# Designing a Minibinder for a SET Domain Methyltransferase

The target is a SET domain-containing protein-lysine N-methyltransferase from Candidatus Aenigmatarchaeota archaeon.

Target sequence: MIFAKLKVRNAAGNQKGVFAAENIENGKKMLDFPGKIVPEEKSNPLDLQISKNTVIRASSKNQIDNFLNHSCDPTACVKKKGEVFYLISIKNIKKGDEITFDYDTTDYDNKEFEFSCSCKSLKCRKMIRGFKYLDARQKKKLSRYLIPYLKRIFENQKK

Starting minibinder sequence: DDAAENARQAKAALEAVLRRHPDLPPDARLEARIRIPFLDQTYVLSMRPKDYDPATGESILRLSSPGGGPPRPGLARFLRRALR

The two are predicted to dock like this:
């Protein structure tokens, strides 16, 4: 379900992205992640990781959440409320701004396959490898935005 | 239209270059393009000589878009399984 006016359009380099079609205040639901739960070992590229062992697979390849890009200084995060995952704004978003989240707040382990990031932020980590490979300072900075399974891992590591 | 096969072919091409040219600088960046049909997108797969071990076949790969943004979170795990 979509709760804000959003649109998919080309970003830099013809890569698609999700953009605000209205101003969106901080703390607002923008969409949820409809689909089915699939074992992580059988995951497809667009699946959203929700536990070490499970992902959500979108109902169609054209579902808007499939086009969400990463930023190390994102405009949104994924939060679970009840049994539903939502994309929630974490800053005021102007019409035309890209909607992004930090992939390391959902994704656990991509060691053998690193992503280059050029989001231009002073916070940019340059390489996106999954939550597992963040240092303690990076994990602390992201802790407010972690989905529940990563939040539990983070809290257990503090002990 | 098989994203996994496209990735395997690109990786094999990069490995072949690295095996033929052991004198490349360790930080050189070798690149190959891969088409991911279900995303209607092309990505750049890259490898450095220092990240490839020809004796074991182990490697660290990088994936990027021509526009510079990282791909969706699940793509890495999918391609990792395909390339093992």
């Amino acid at each position: 379900m979509i709760f804000a006016k959003l649109k998919v359009r080309n970003a830099a380099g013809n890569q698609k992205g999700v953009f605000a079609a209205e101003n969106i205040e901080n703390g607002k639901k923008m969409l949820d992640f409809p689909g089915k739960i699939v074992p992580e070992e059988k995951s497809n590229p667009l699946d959203l990781q929700i536990s070490k062992n499970t992902v959500i697979r979108a109902s169609s390849k054209n579902q808007i959440d499939n086009f969400l890009n990463h930023s190390c200084d994102p405009t949104a995060c994924v939060k679970k409320k009840g049994e539903v995952f939502y994309l929630i704004s974490i800053k005021n978003i102007k019409k035309g701004d890209e909607i992004t989240f930090d992939y390391d707040t959902t994704d656990y382990d991509n060691k053998e396959f690193e992503f280059s990031c050029s989001c231009k932020s002073l916070k940019c980590r340059k390489m996106i490898r999954g939550f597992k490979y963040l240092d303690a300072r990076q994990k602390k900075k992201l802790s407010r935005y972690l989905i529940p399974y990563l939040k539990r891992i983070f809290e257990n590591q503090k002990k | 239209d098989d994203a996994a096969e496209n990735a395997r072919q690109a990786k094999a091409a990069l490995e072949a270059v690295l095996r033929r040219h052991p004198d490349l600088p360790p930080d050189a960046r070798l690149e190959a393009r891969i088409r991911i049909p279900f995303l209607d997108q092309t990505y750049v797969l890259s490898m450095r000589p220092k990240d490839y071990d020809p004796a074991t076949g182990e490697s660290i790969l990088r994936l990027s878009s021509p526009g510079g943004g990282p791909p969706r979170p699940g793509l890495a795990r999918f391609l990792r399984r395909a390339l093992r």

Structures and binding effects alike are computed here; none has been measured in a laboratory.

## 1. Positions 38, 74 and 84

Q: What do three substitutions do together: F to N at position 38 and G to I at position 74, both in loops, and R to N at position 84, at the chain's end?

A: The predicted effect is negative, so the starting design remains the running best. There, the binder's F38 packs against the target's P45, G74 shares a backbone-to-backbone hydrogen bond with P45, and R84 forms a salt bridge with the target's E112. The model cannot place the new design reliably, so its contacts can't be read. Asparagine has no charge to offer E112, which may contribute, but nothing separates the three substitutions.

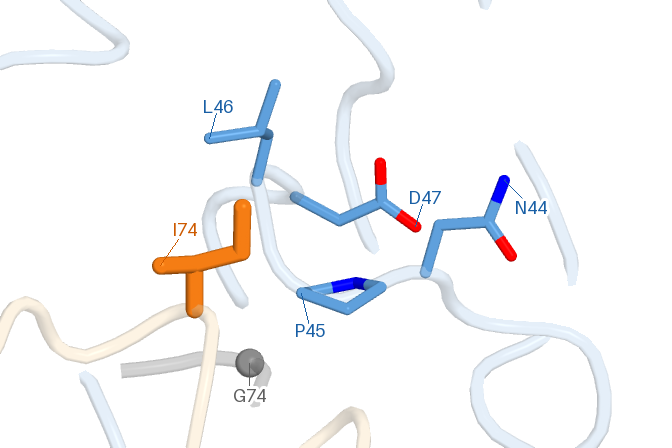
The G to I substitution at position 74, with the target's N44, P45, L46 and D47; the old side chain is gray, the new one orange and the target's residues blue. The close-ups each come from a single predicted structure, whose polar contacts are dashed; the text goes by what most predictions agree on, which may be fewer bonds.

## 2. Positions 72 and 73

Q: In the loop before the binder's last helix, what follows from R to P at position 72 together with P to R at position 73?

A: The predicted effect is strongly positive, and this design becomes the running best. Before, R72 packs on the target's L46 and N66, and its side chain hydrogen-bonds to the backbone of L46, D65 and N66, while P73 touches Y103 and D107. Now P72 keeps only L46. R73 forms a salt bridge with D65, hydrogen-bonds to L46, D65 and Y103, and packs on L46, L48 and Y103. The backbone hydrogen bonds from G74 and L75 to P45 disappear. Arginine's positive charge suits the acidic D65, a likely part of the gain, though the two substitutions arrive together.

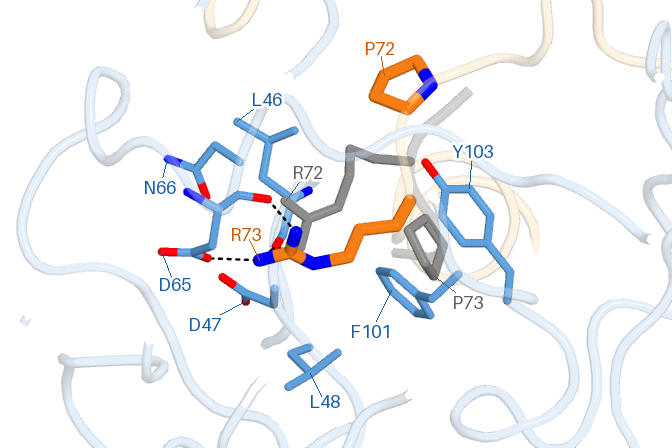
The R to P substitution at position 72 and P to R at position 73, near the target's L46, D47, L48, D65, N66, F101 and Y103.

## 3. Position 69

Q: How does the running best respond to G to M at position 69, in a loop?

A: Little changes: the predicted effect is about neutral, and the substitution is not kept. G69 has only faint contact with the target's Q15 and S118, whereas M69 packs on A11, A12, Q15 and N69 of the target. Elsewhere, the binder's P70 trades F115 for C117, A76 trades N110 for F115, and L39 loses P45. The new packing may simply be offset by these small losses.

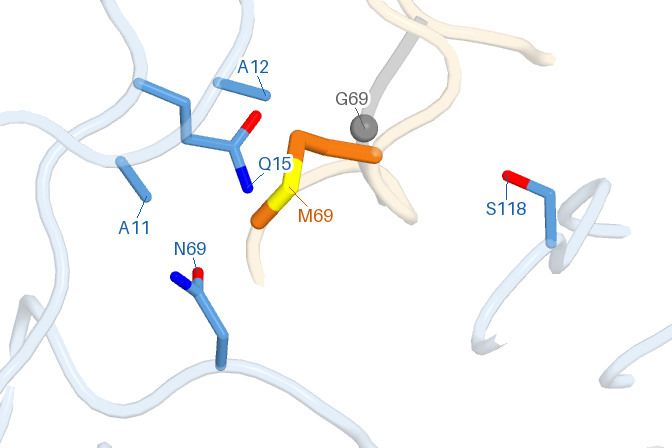
The G to M substitution at position 69, beside the target's A11, A12, Q15, N69 and S118.

## 4. Positions 39 and 78

Q: What if two greasy residues become polar, with L to H at position 39 in a loop and F to S at position 78 in the last helix?

A: For this pair the predicted effect is strongly negative, and the running best stands. L39 packs on the target's P45 and L46; H39 keeps only L46. F78 packs on N44 and P45; S78 keeps only N44. Both positions therefore lose P45, a nonpolar residue that a more polar side chain probably suits less well. The design does not show which loss matters more.

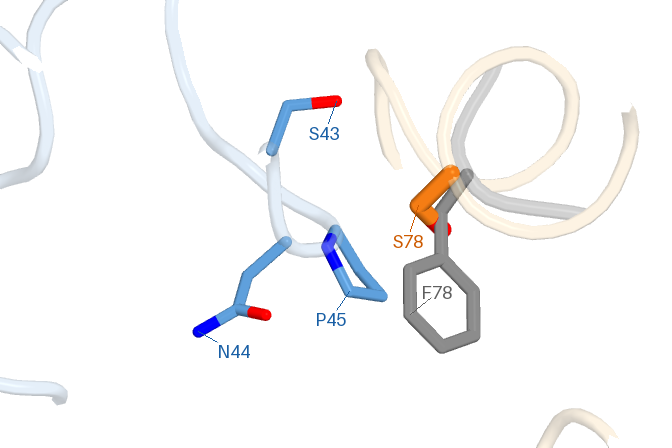
The F to S substitution at position 78, near the target's S43, N44 and P45.

## 5. Positions 39, 60 and 67

Q: Can larger side chains help at three loop positions, through L to Y at position 39, I to W at position 60 and G to Q at position 67?

A: The predicted effect is negative, and none of the three is carried forward. Y39 keeps the packing on the target's P45 and L46. I60 packs on E114 alone, while W60 reaches K111, E112, F113, E114, R129 and Y133 and hydrogen-bonds to E114. Q67 gains packing on A12 and G13. Against this, the binder's S65 loses a hydrogen bond to Q15 and P72 loses L46. On balance the contacts grow, so they do not explain the result.

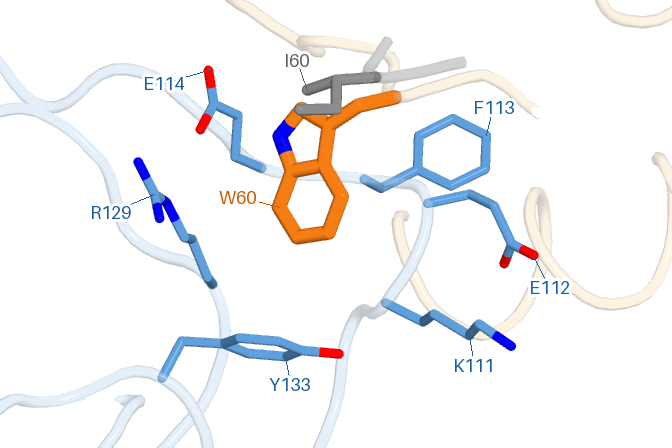
The I to W substitution at position 60, with the target's K111, E112, F113, E114, R129 and Y133.

## 6. Position 74

Q: What does G to D do at position 74, in the loop just before the last helix?

A: A strongly negative predicted effect follows, and glycine stays. G74 sits lightly against the target's N44, P45, L46, D47 and D107. With D74 the model no longer settles on a dependable placement. A new negative charge near D47 and D107 is probably unwelcome. Charge may not be the whole story, though, since uncharged isoleucine also sat here in a losing design, alongside other substitutions.

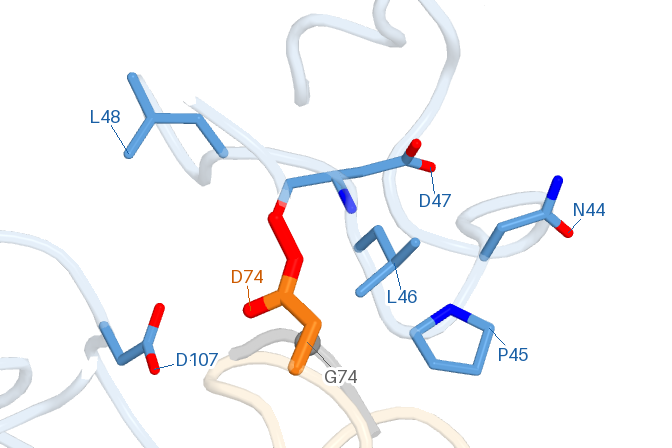
The G to D substitution at position 74, surrounded by the target's N44, P45, L46, D47, L48 and D107.

## 7. Position 67

Q: And G to H at position 67, in the loop facing the target's G13?

A: The predicted effect is negative, so the running best is unchanged. G67 only grazes G13, while H67 packs on A12 and G13. Other binder residues shift too: the side chain of Q41 gains a hydrogen bond to the backbone of N14, R77 gains a salt bridge with E40, and A76 loses N110. Most of these changes look favorable, so the contacts leave the outcome unexplained.

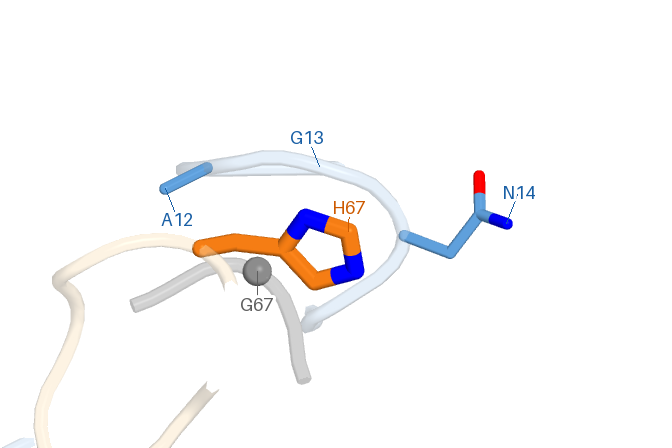
The G to H substitution at position 67, beside the target's A12, G13 and N14.

## 8. Position 61

Q: Does it matter if one greasy residue replaces another, with L to M at position 61 in a strand?

A: Hardly: the predicted effect is about neutral, and leucine is retained. Both residues pack on the target's F113, and both keep backbone-to-backbone hydrogen bonds with E112 and E114. Leucine and methionine are both nonpolar and similar in size, which fits the lack of change.

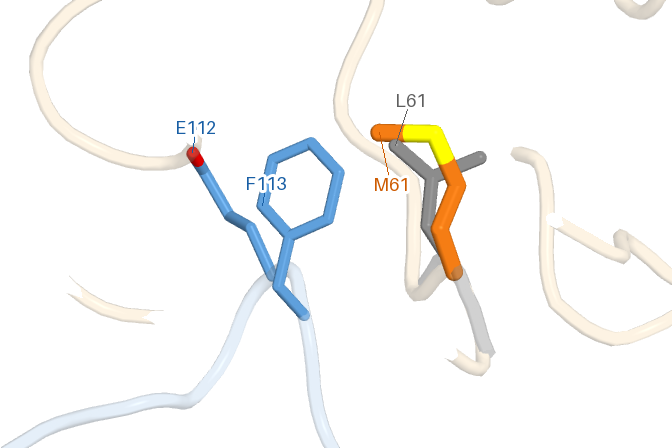
The L to M substitution at position 61, against the target's E112 and F113.

## 9. Positions 63 and 77

Q: What happens when charge changes at two places, with L to K at position 63 in a strand and R to E at position 77 in the last helix?

A: The predicted effect is strongly negative, and the running best holds. L63 contributes a backbone-to-backbone hydrogen bond with the target's E114. R77 packs on E40 and Q49, forms a salt bridge with D107, and hydrogen-bonds to N110 and the backbone of D47. The altered design has no reliable modelled placement. Glutamate would bring negative charge toward the acidic E40 and D107, a plausible source of trouble, though the effect of K63 cannot be separated out.

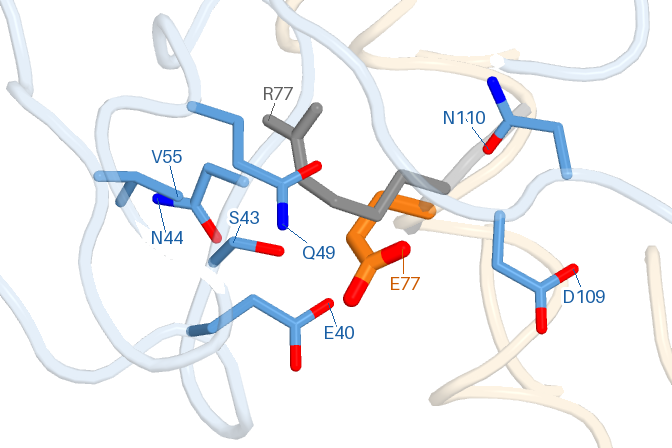
The R to E substitution at position 77, laid onto the earlier design's pose, with the target's E40, S43, N44, Q49, V55, D109 and N110.

## 10. Positions 45, 73 and 83

Q: How do L to F at position 45 in a strand, R to N at position 73 in a loop and L to I at position 83 in the last helix fare together?

A: Together their predicted effect is negative, and all three are dropped. F45 and I83 still pack on the target's F113, as the leucines did. N73 keeps only Y103, losing the salt bridge with D65, the hydrogen bonds, and the packing on L46 and L48. Small gains appear elsewhere: F38 touches N44, P70 touches N69, and the backbone of G68 hydrogen-bonds to S118. Uncharged asparagine cannot replace arginine's salt bridge, which may be the main cost.

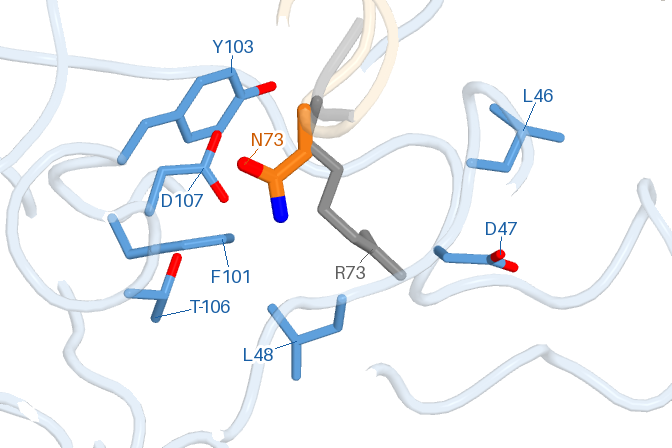
The R to N substitution at position 73, near the target's L46, D47, L48, F101, Y103, T106 and D107.

## 11. Positions 39, 48 and 81

Q: What is the combined result of L to S at position 39 and R to Q at position 48, both in loops, and R to A at position 81 in the last helix?

A: The predicted effect is strongly negative, leaving the running best in place. S39 loses the packing on the target's P45 and L46. Position 48 has no lasting contact with the target before or after. R81 forms a salt bridge with E40 and packs on E41, while A81 only brushes E41. Small, polar serine is probably a poor stand-in for leucine beside P45 and L46, but the loss at position 81 may count as well.

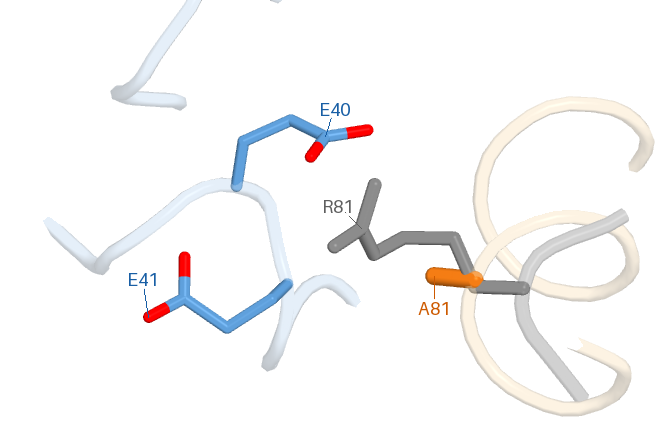
The R to A substitution at position 81, with the target's E40 and E41.

## 12. Position 73

Q: What if only the loop arginine changes, R to M at position 73?

A: The predicted effect is negative, and R73 remains. M73 packs on the target's F101 and Y103, but the salt bridge with D65, the hydrogen bonds to L46, D65 and Y103, and the packing on L46 and L48 are gone. Methionine is long but uncharged, so it can fill space without answering D65. With no other substitution present, the drop belongs to this position.

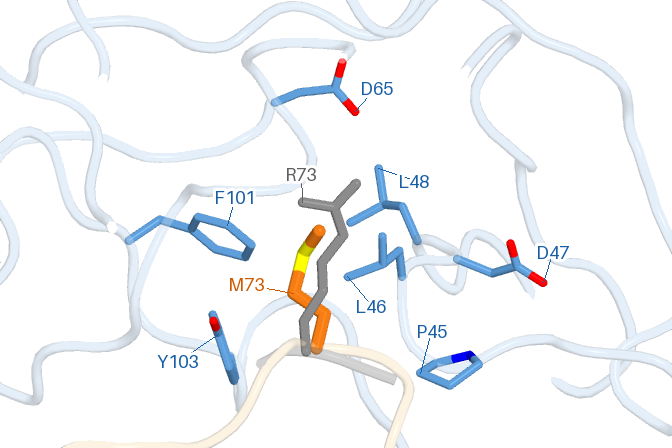
The R to M substitution at position 73, with the target's P45, L46, D47, L48, D65, F101 and Y103.

## 13. Position 73

Q: Can a polar but uncharged side chain serve in the same place, with R to Q at position 73?

A: Here too the predicted effect is negative, and arginine is kept. Q73 hydrogen-bonds to the target's T106 and D107 and packs on F101, Y103 and D107. G74 and L75 regain their backbone hydrogen bonds with P45, and P70 adds N69. The salt bridge with D65 is nevertheless lost. Glutamine can form hydrogen bonds but carries no charge, which may be why these gains do not compensate.

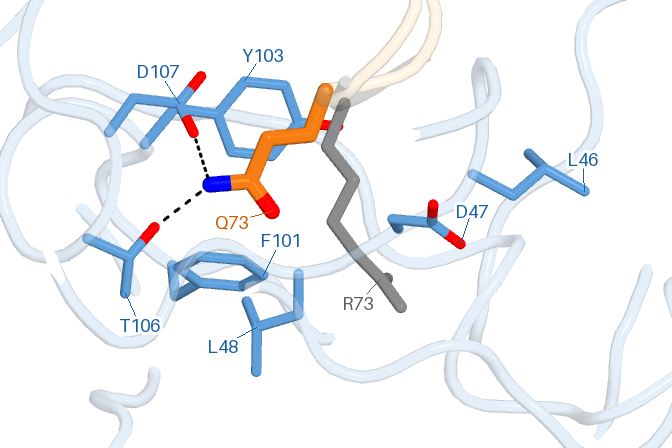
The R to Q substitution at position 73, near the target's L46, D47, L48, F101, Y103, T106 and D107.

## 14. Positions 72 and 79

Q: Are aromatic residues accepted through P to F at position 72 in a loop and L to Y at position 79 in the last helix?

A: The predicted effect is strongly negative, and neither is adopted. P72 packs on the target's L46, and L79 packs on F113. With both replaced, the model gives no trustworthy arrangement at the interface. The contacts therefore cannot show which substitution does the harm, or why.

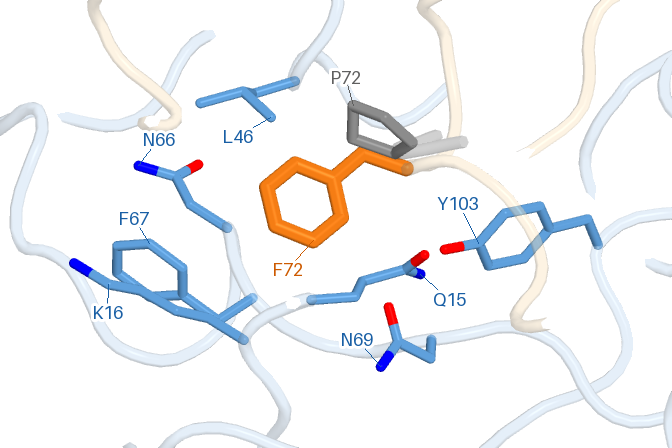
The P to F substitution at position 72, near the target's Q15, K16, L46, N66, F67, N69 and Y103.

## 15. Positions 41, 59 and 73

Q: What comes of Q to R at position 41 in a strand, S to F at position 59 in a loop, and R to P at position 73, which restores the starting residue there?

A: The predicted effect is negative, and the running best stays. R41 barely meets the target's N14. F59 adds packing on E112 and F113. P73 retains Y103 but gives up the salt bridge with D65 and the hydrogen bonds. F38 gains N44, P70 gains N69, and G74 regains its backbone hydrogen bond with P45. Losing the positive charge opposite D65 is a likely reason, though three substitutions share the result.

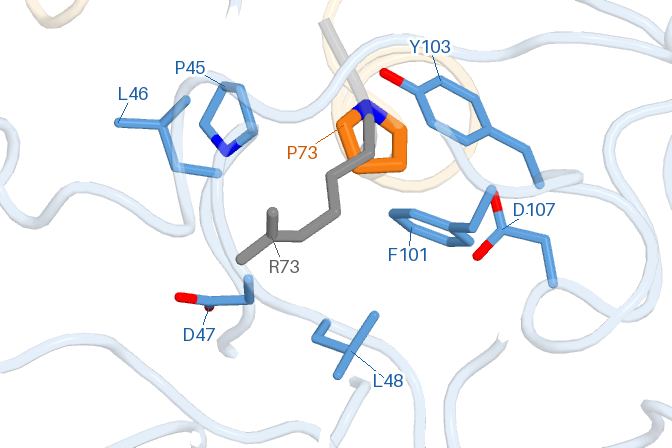
The R to P substitution at position 73, with the target's P45, L46, D47, L48, F101, Y103 and D107.

## 16. Position 3

Q: What does A to N do at position 3, in the first helix and away from the target?

A: The predicted effect is positive, and this design becomes the running best. Neither A3 nor N3 has a lasting contact with the target. Elsewhere, F38 swaps the target's L46 for N44, and the backbone of G68 gains a hydrogen bond to S118. The substitution is alone, so the gain is its own, but these modest shifts do not clearly explain it.

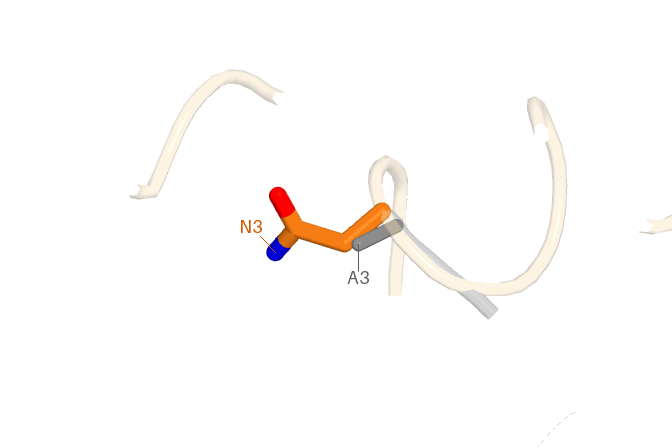
The A to N substitution at position 3, where no target residue is close enough to be drawn.

## 17. Positions 45, 77 and 80

Q: What if L to A at position 45 in a strand is joined by R to K at position 77 and R to V at position 80, both in the last helix?

A: The predicted effect is negative, and the running best is kept. A45 loses the target's F113. K77 keeps its packing on E40 and Q49 and its salt bridge with D107, but not the hydrogen bond to the backbone of D47. R80 forms a salt bridge with E40, hydrogen-bonds to the backbone of D109 and packs on E112; V80 packs on K111 and F113 instead. Valine cannot supply the charge that E40 attracts, one possible cause among the three.

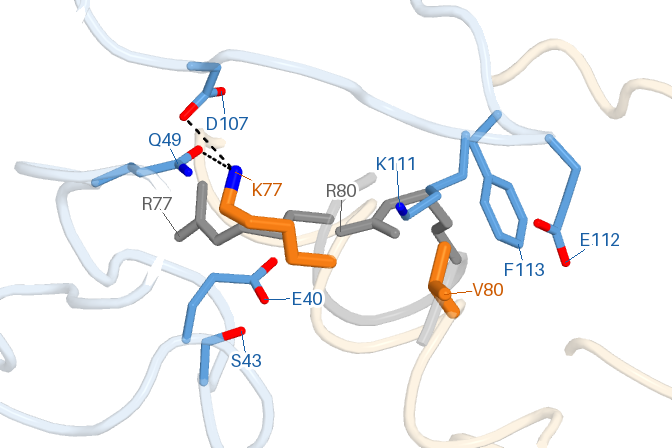
The R to K substitution at position 77 and R to V at position 80, near the target's E40, S43, Q49, D107, K111, E112 and F113.

## 18. Positions 2, 60 and 61

Q: How do D to E at position 2 in the first helix, I to R at position 60 in a loop and L to G at position 61 in a strand work together?

A: The predicted effect is positive, and the design becomes the running best. Position 2 makes no lasting contact either way. R60 still packs on the target's E114, though it lies near the like-charged R129. G61 loses the packing on F113 but keeps its backbone hydrogen bonds with E112 and E114. In the first helix, A7 now packs on F113, and K11 forms a salt bridge with E112. That pairing of opposite charges may help. Lost are S65's hydrogen bond to Q15, G68's to S118, and P72's packing on L46.

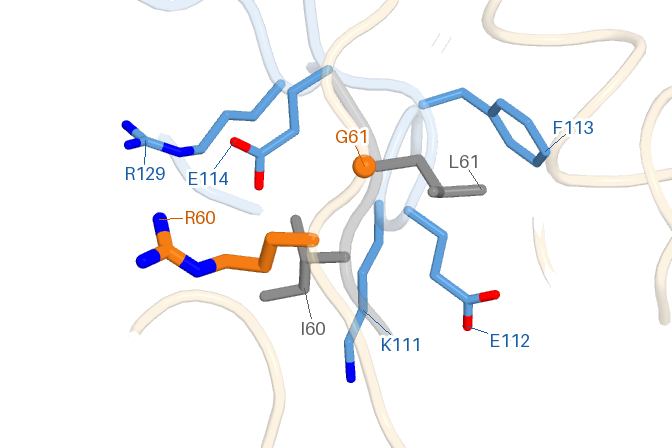
The I to R substitution at position 60 and L to G at position 61, with the target's K111, E112, F113, E114 and R129.

## The final design

The overall best is this last design. It carries P72, R73, N3, E2, R60 and G61, and its predicted effect relative to the starting design is strongly positive.

Final minibinder sequence: DENAENARQAKAALEAVLRRHPDLPPDARLEARIRIPFLDQTYVLSMRPKDYDPATGESRGRLSSPGGGPPPRGLARFLRRALR

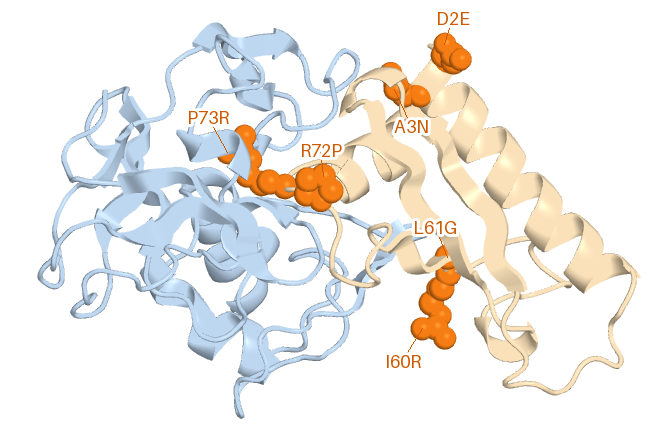
The whole final complex, with the target in pale blue, the binder in pale orange, and the side chains that differ from the start as orange spheres.

## What this target wants from a binder

The predictions favor arginine at position 73, beside the target's D65, L46 and Y103. Methionine and glutamine each lower the predicted effect on their own, and asparagine and proline appear only in losing combinations. A side chain that is merely long or polar seems not to be enough.

Around the target's N44, P45 and L46, they favor greasy residues at positions 38, 39 and 78. Polar replacements there always coincide with a loss, though always in company. Glycine suits position 74: aspartate alone is strongly negative.

The last helix does best with basic residues at positions 77, 80 and 81, facing the acidic E40, E41, D107 and D109. Avoid acid at position 77 in particular, although that evidence comes from a pair of substitutions.

Against the target's F113, nonpolar residues at positions 45, 79 and 83 are the safer choice. Position 61 is more forgiving: methionine is neutral, and glycine appears in a winning combination, with the backbone hydrogen bonds intact each time.

Finally, more contact is not always better. Histidine at position 67 adds packing yet lowers the predicted effect, while asparagine at position 3 raises it without touching the target.